# Design review: an antibody Fv against Cullin-associated NEDD8-dissociated protein 1

The binder covered a largely helical surface on a segment of Cullin-associated NEDD8-dissociated protein 1. This surface comprised a loop rich in charged residues, a helix bearing acidic and aliphatic side chains, and an aromatic stretch at the segment's C-terminus. All structures and binding effects were computed, not measured.

Target sequence: MASVSYQIANLLEKMTSTDKDFRFMATNDLMSELQKDNIKLDDDSERKVVKMLLKLLEDKNGEVQNLAVKWYTYI

Starting design: VH: EVQLVESGGGLVQPGGSLRLSCAASGFTVRDYPIHWVRQAPGKGLEWVGLIRAVIGNTIYDPKFQDRATISADNSKNTAYLQMNSLRAEDTAVYYCARISLFGLAYWGQGTLVTVSS VL: DIQMTQSPSSLSASVGDRVTITCRASRDISKYLNWYQQKPGKAPKVLIYYASKLQEGVPSRFSGSGSGTDYTLTISSLQPEDFATYYCLQIKSAPPTFGQGTKVEIK

A model of the two together, with the target as the first chain:
């Protein structure tokens, strides 16, 4: 199994895709990963997740924006 | 290193007002929900409210809605709790905290507010 | 508001005992629950977040479990430094609400 940092980094990279559907899917996949019982974030990984969600609050696609707001208010 | 430091506590007369500060270091106050929690002497923890500055969102426990205001000043990396119309039952240690579902929780040391004649 | 009912309100136990503390939510909180330990005169310290995830630096004798409305904090082998008051906090919906606390006393 890949490390938590590697799994998180891979999803964060996909959230920067130029394709809005990839950004949307990667955001959902990240939140699904974070809900798994065996996943623990270190401080560095949490910081990166928060920064990416903040970036997506200003996404040019409205569905990605709405998803980012949903997840930010849950964390 | 993430730190939260409360200040502004002290002795206040009934009916008075007080503004508490929560100075943060190691992170940006705008980016994370900042919570205020209090604890009366010998009592349990009681949530007061939160601010999510980046989205302009403040939420209060209804019992404080009329007399509490939470704000943030990004240039000072500080959150504030303003309490008005204070009563003896508002005597408590007031904490600020960064609480996150998927991350670490950080609490300040607390600042004591005493409401007494 | 989601009410959190924590039990027991206090308990006494011996070093080495298994201790179980429960929180029940008035409706589903989907594991949005943290456990805190507070020693006299100190700020609360997070032990468990998201119902079951152990905070860094917290001894492995602490564990959390549960889903839906029912959640449990377990101390597998109680140590002298574990006498404290324990609180749950739900963060599923506003306002976040604490349980009443459980005071753990060592015999």

Numbering runs sequentially along each chain rather than by an antibody scheme. Binder residues are marked VH or VL, and unmarked residues belong to the target.

At the start, CDR-H1 and CDR-H2 lay against Val50, Leu54, Leu57, Tyr72 and Thr73. CDR-H3 met the acids Asp43 and Glu46 and set VH Phe102 against Leu34, Gln35 and Ile75, while VL Lys53 hydrogen-bonded to the backbone of Leu34, Lys36 and Ile39.

## Round 1: VL Glu56→Asn

Predicted affinity increased with VL Glu56→Asn, and this variant became the parent sequence. The CDR-L2 glutamate had no steady partner, whereas asparagine grazed Lys40 and the VL Leu54 backbone gained a hydrogen bond to that residue. A closer fit to the loop may have outweighed the loss of two CDR-H3 hydrogen bonds to Glu46 and of packing on Gln35.

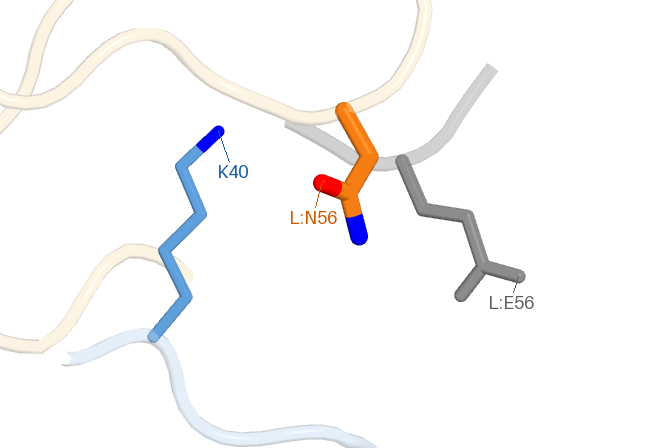
VL Glu56→Asn is shown beside Lys40, with the old side chain gray, the new one orange and the target blue. Each close-up shows one of several predicted models, with close polar atoms joined by dashes; the description keeps to bonds found in a majority of the models.

## Round 2: VH Leu104→Arg + VL Ile91→Leu

VH Leu104→Arg + VL Ile91→Leu strengthened the modelled interaction, and both mutations were kept. In CDR-H3, leucine's packing on Asp43 gave way to light arginine contact with Asp43 and Glu46. VL position 91 brushed Tyr74 either way. VH Ser100 recovered its bond to Glu46, and VH Phe102 its packing on Gln35. A positive charge plausibly suited the two acids, although neither mutation was tested alone.

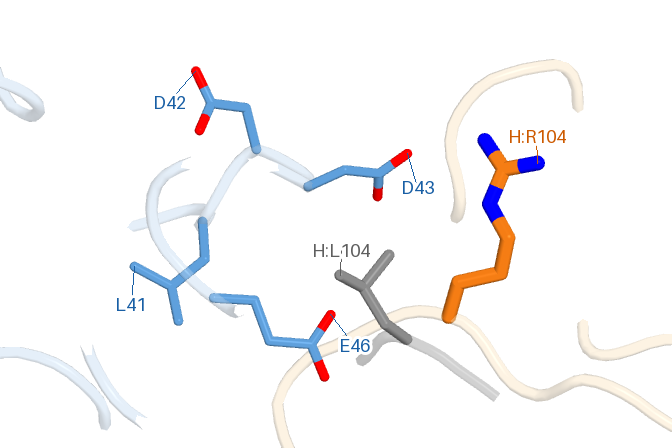
VH Leu104→Arg is shown with Leu41, Asp42, Asp43 and Glu46.

## Round 3: VH Arg104→Gly + VL Asn56→Tyr

VH Arg104→Gly + VL Asn56→Tyr came out behind the parent sequence in the prediction. Glycine retained only a faint contact with Glu46, and tyrosine lost touch with Lys40. A salt bridge from VH Arg98 to Glu46 and a hydrogen bond from VH Tyr106 to Asp43 returned, but apparently did not compensate.

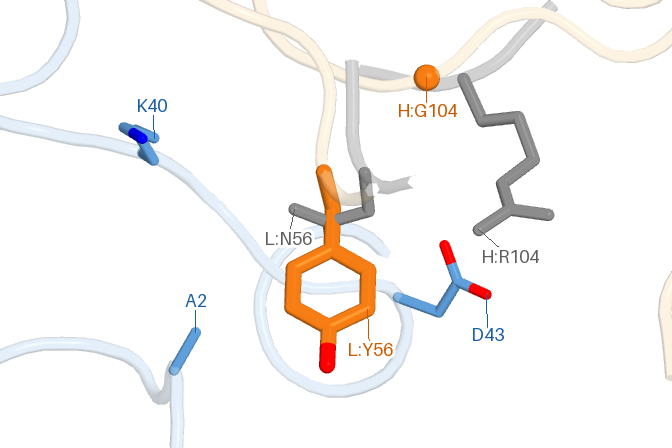
VH Arg104→Gly and VL Asn56→Tyr are shown with Lys40 and Asp43.

## Round 4: VH Asn57→Arg

With VH Asn57→Arg, predicted affinity decreased. Neither side chain at this CDR-H2 position contacted the target steadily, so the contacts did not explain the result.

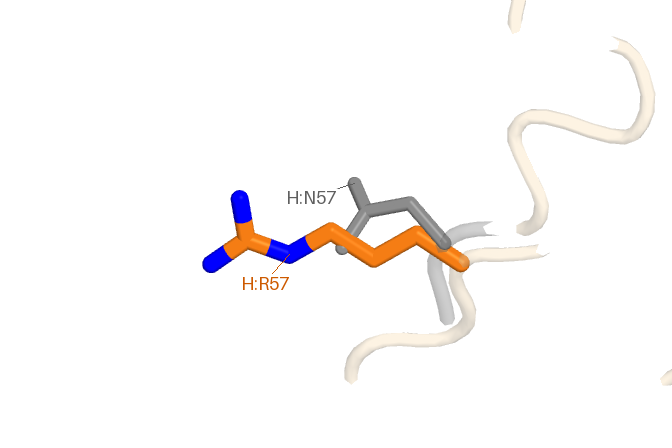
VH Asn57→Arg is shown with no target residue close enough to draw.

## Round 5: VH Tyr32→Leu + VH Tyr106→His

VH Tyr32→Leu + VH Tyr106→His left predicted affinity about level, and the parent sequence stayed. Leucine took over the CDR-H1 tyrosine's packing against Val50, while histidine gave up a marginal contact with Asp43. Elsewhere, VH Pro33 settled against Tyr72 and Thr73, perhaps offsetting lost contacts with Leu57 and Glu46.

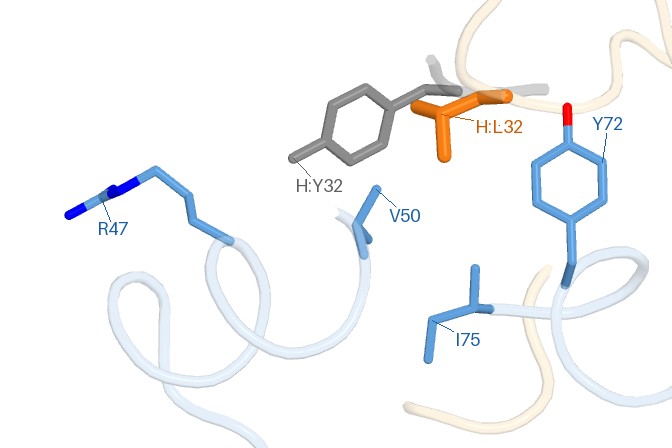
VH Tyr32→Leu is shown with Arg47, Val50, Tyr72 and Ile75.

## Round 6: VH Tyr32→Thr + VH Ile55→Leu

The variant VH Tyr32→Thr + VH Ile55→Leu was expected to be a weaker binder. Threonine bonded to Tyr72 through its backbone but no longer covered Val50. The CDR-H2 leucine kept Leu57 and added Val69. Since the Val50 contact had survived in the neutral round 5, threonine's shorter reach was a possible cause.

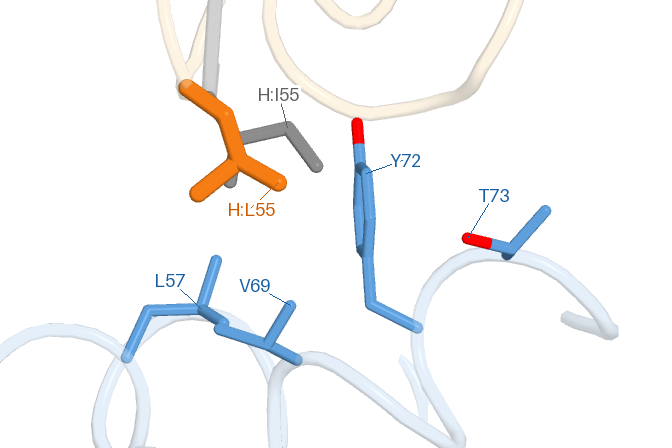
VH Ile55→Leu is shown with Leu57, Val69, Tyr72 and Thr73.

## Round 7: VH Ser100→Asn + VL Lys92→Glu

VH Ser100→Asn + VL Lys92→Glu was inferior by the computed score. Asparagine preserved serine's hydrogen bond to Glu46, VL position 92 still skimmed Tyr74, and VL Tyr32 gained a bond to Gln35. These contacts offered no explanation, though the charge reversal may have been unfavorable against a partly acidic surface.

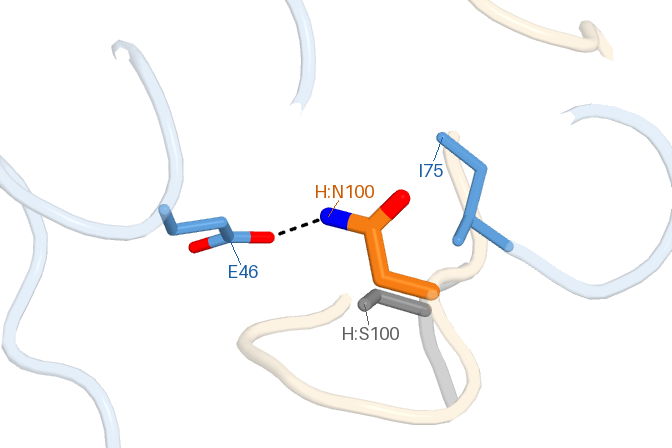
VH Ser100→Asn is shown with Glu46 and Ile75.

## Round 8: VH Asp31→Ser + VH Phe102→His

The modelled interaction became far weaker with VH Asp31→Ser + VH Phe102→His. Serine kept the backbone bond to Tyr72 but lost aspartate's packing on Leu54. Histidine stayed against Leu34 and bonded to its backbone, but lost phenylalanine's contact with Gln35. A smaller, more polar ring may have suited this partly hydrophobic spot poorly, though either mutation could have been responsible.

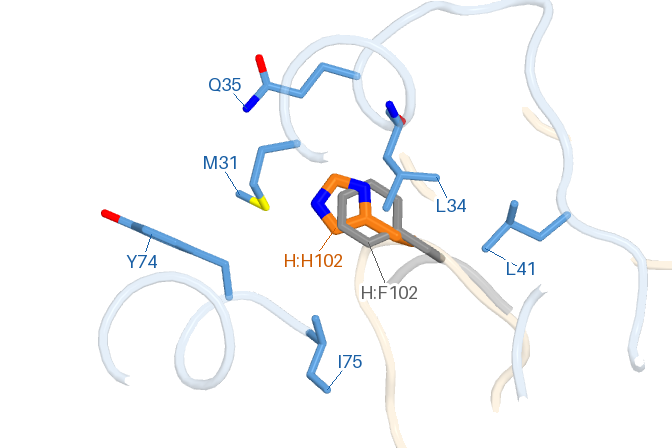
VH Phe102→His is shown with Met31, Leu34, Gln35, Leu41, Tyr74 and Ile75.

## Round 9: VH Arg52→Ile

VH Arg52→Ile sharply decreased predicted affinity. Both side chains packed against Tyr72 and Thr73, but isoleucine could not supply arginine's hydrogen bond to the Thr73 backbone. Nearby VH Val54 also lost contact with Leu57 and Tyr72, suggesting that the β-branched side chain unsettled CDR-H2.

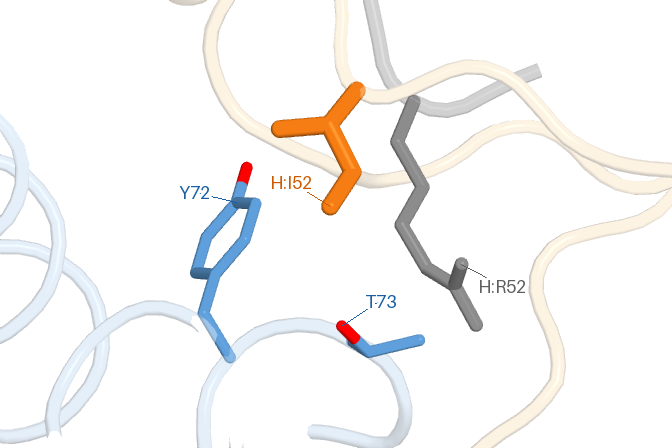
VH Arg52→Ile is shown with Tyr72 and Thr73.

## Round 10: VH Ser100→Val + VL Tyr49→His

The prediction put VH Ser100→Val + VL Tyr49→His behind the parent sequence. Lacking a hydroxyl, valine traded the Glu46 hydrogen bond for glancing contacts with Glu46 and Ile75. The framework histidine lost tyrosine's light touch on Lys40 and Leu41. The same Glu46 bond had vanished without a net penalty in round 5, so its loss was probably not the whole explanation.

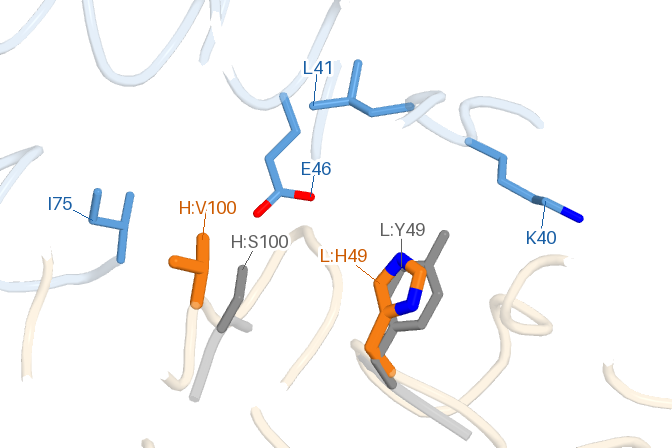
VH Ser100→Val and VL Tyr49→His are shown with Lys40, Leu41, Glu46 and Ile75.

## Round 11: VH Phe102→Trp + VH Gly103→Leu

VH Phe102→Trp + VH Gly103→Leu roughly tied with the parent sequence in the prediction and was not adopted. Tryptophan kept Leu34 and Gln35, reached Trp71, Tyr74 and Ile75, and bonded to the Tyr74 backbone. Leucine lay against Glu46 and Ile75, where glycine had hardly made contact. Placing a nonpolar group against Glu46, which lost its bond to VH Ser100, may have cancelled the added packing.

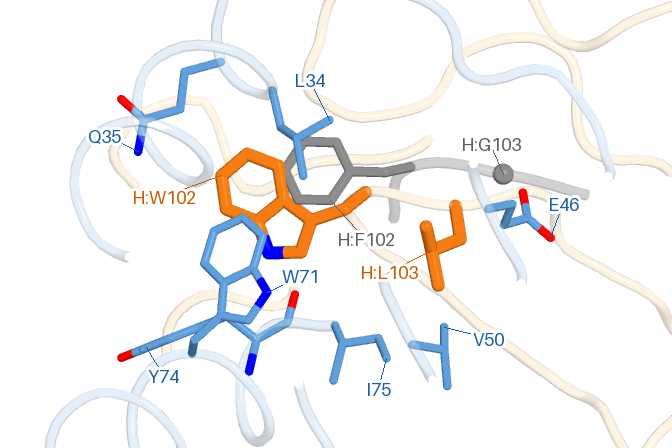
VH Phe102→Trp and VH Gly103→Leu are shown with Leu34, Gln35, Glu46, Trp71, Tyr74 and Ile75.

## Round 12: VL Tyr49→Phe + VL Leu54→Tyr

VL Tyr49→Phe + VL Leu54→Tyr was expected to give a much weaker binder. Phenylalanine still grazed Lys40 but no longer Leu41, and the backbone hydrogen bond from VL position 54 to Lys40 disappeared. That bond had arrived with the gain in round 1, so CDR-L2 placement may have been at stake.

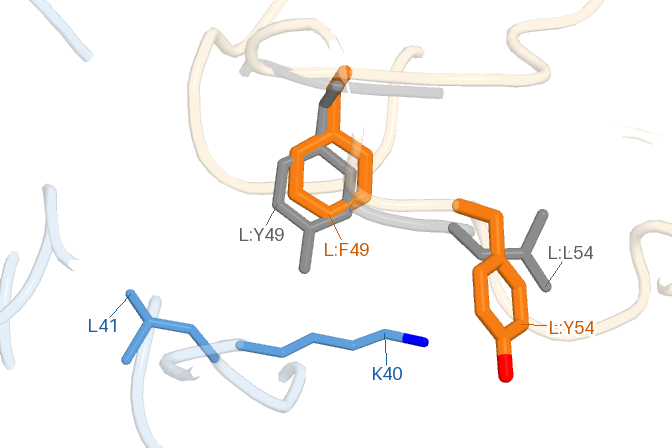
VL Tyr49→Phe and VL Leu54→Tyr are shown with Lys40 and Leu41.

## Round 13: VH Asp31→Tyr + VH Leu101→Pro

By the computed score, VH Asp31→Tyr + VH Leu101→Pro was far inferior. Tyrosine preserved the contacts with Leu54 and Tyr72, and proline packed more fully against Tyr74 and Ile75 than leucine had. The contacts did not account for the drop, although proline's rigid backbone may have strained CDR-H3.

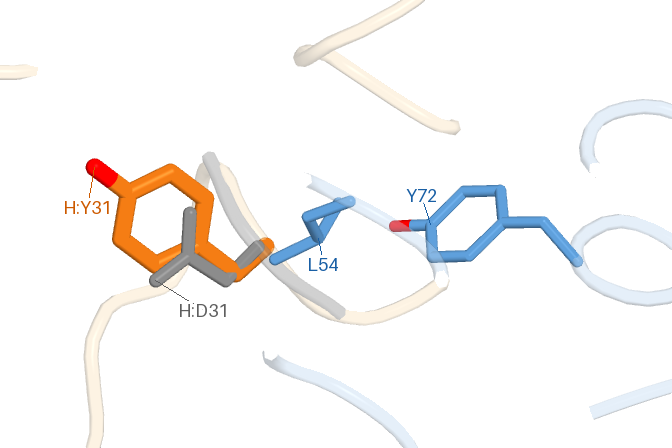
VH Asp31→Tyr is shown with Leu54 and Tyr72.

## Round 14: VH Ala105→Asp + VL Asn56→Lys

VH Ala105→Asp + VL Asn56→Lys came out ahead in the prediction and became the parent sequence. VH position 105 still had no steady target contact, and lysine, like asparagine, only brushed Lys40. The effect was probably indirect: VH Tyr32 gained hydrogen bonds to Glu46 and Tyr72, while CDR-H2 gave up packing on Leu57 and Thr73 and its bond to the Thr73 backbone.

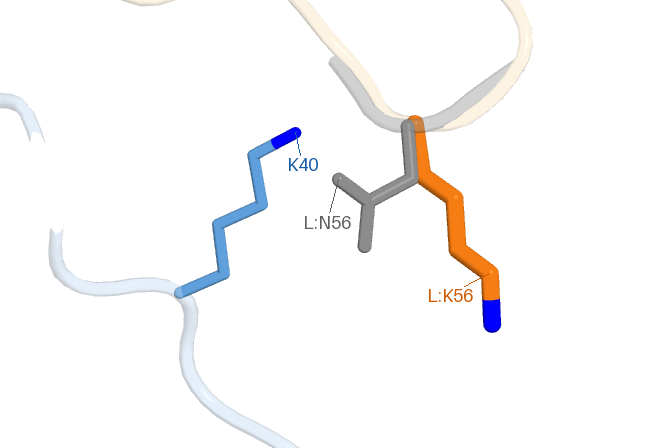
VL Asn56→Lys is shown beside Lys40, with the old binder laid onto the new pose.

## Round 15: VH Arg52→Ile + VL Lys53→Arg

Predicted affinity fell steeply with VH Arg52→Ile + VL Lys53→Arg. Previously, VH Arg52 had engaged Tyr72 and Thr73, and VL Lys53 had bonded to the backbone of Leu34, Lys36 and Ile39. The variant could not be placed reliably on the target, leaving its contacts unknown. Isoleucine had already fared badly alone, so the VL mutation's share was unclear.

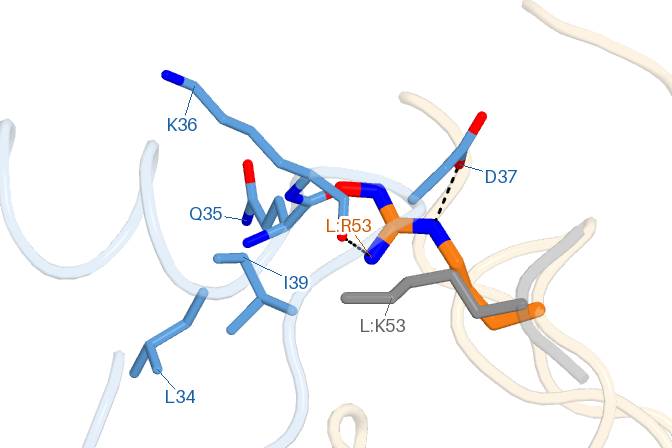
VL Lys53→Arg is shown with Leu34, Gln35, Lys36, Asp37 and Ile39.

## Round 16: VH Arg52→Leu + VL Lys56→Asn

VH Arg52→Leu + VL Lys56→Asn made the modelled interaction stronger, and both were carried forward. Leucine stayed against Tyr72 without arginine's bond to Thr73, while the restored asparagine turned a faint contact with Lys40 into a hydrogen bond. Their contributions were not separated, but arginine was evidently dispensable in this background. Isoleucine's earlier penalty may therefore have reflected its shape more than the missing charge.

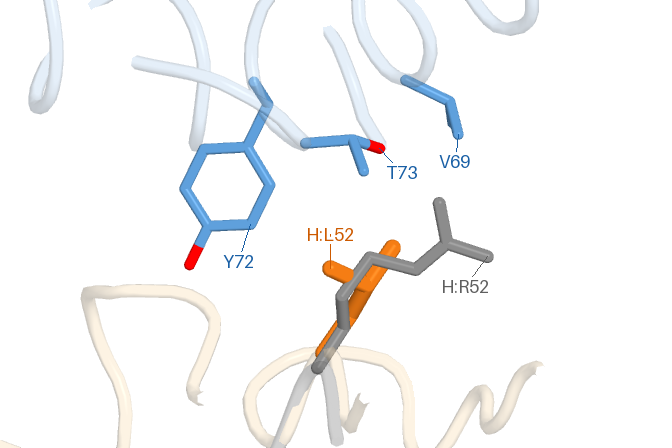
VH Arg52→Leu is shown with Val69, Tyr72 and Thr73.

## The final design

Round 16 gave the best design overall, expected to be a far stronger binder than the starting Fv, with a confidently modelled interface. It carried VH Arg52→Leu + VH Leu104→Arg + VH Ala105→Asp + VL Glu56→Asn + VL Ile91→Leu.

Final sequence: VH: EVQLVESGGGLVQPGGSLRLSCAASGFTVRDYPIHWVRQAPGKGLEWVGLILAVIGNTIYDPKFQDRATISADNSKNTAYLQMNSLRAEDTAVYYCARISLFGRDYWGQGTLVTVSS VL: DIQMTQSPSSLSASVGDRVTITCRASRDISKYLNWYQQKPGKAPKVLIYYASKLQNGVPSRFSGSGSGTDYTLTISSLQPEDFATYYCLQLKSAPPTFGQGTKVEIK

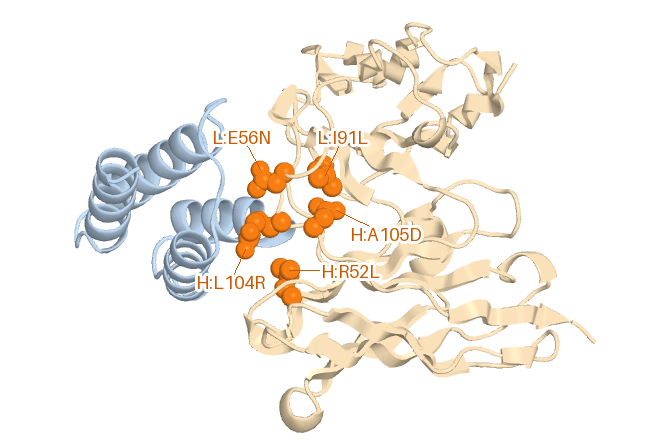
The final complex is shown with the target pale blue, the binder pale orange and side chains that differ from the start as orange spheres.

## What this target wants from a binder

The predictions favored a large hydrophobic ring at VH position 102, where phenylalanine finally lay among Met31, Leu34, Leu41, Trp71 and Ile75. They also favored positive charge facing the acids: VH Arg104 formed salt bridges with Asp43 and Glu46, and VH Arg98 with Glu46.

Along the target's loop, the preferred arrangement was a row of hydrogen bonds from VL Lys53, the VL Leu54 backbone and the small, neutral VL Asn56. Across the helices, VH Asp31 covered Leu54, VH Tyr32 reached Val50 and Glu46, and the aliphatic VH Leu52, VH Val54 and VH Ile55 together covered Tyr72, Leu54 and Leu57.

Single mutations argued against isoleucine at VH position 52 and arginine at VH position 57. Large predicted losses in pairs also cautioned against histidine at VH position 102, proline at VH position 101, replacing VH Asp31, and altering VL Tyr49 together with VL Leu54. Extra contact area alone did not reliably raise predicted affinity.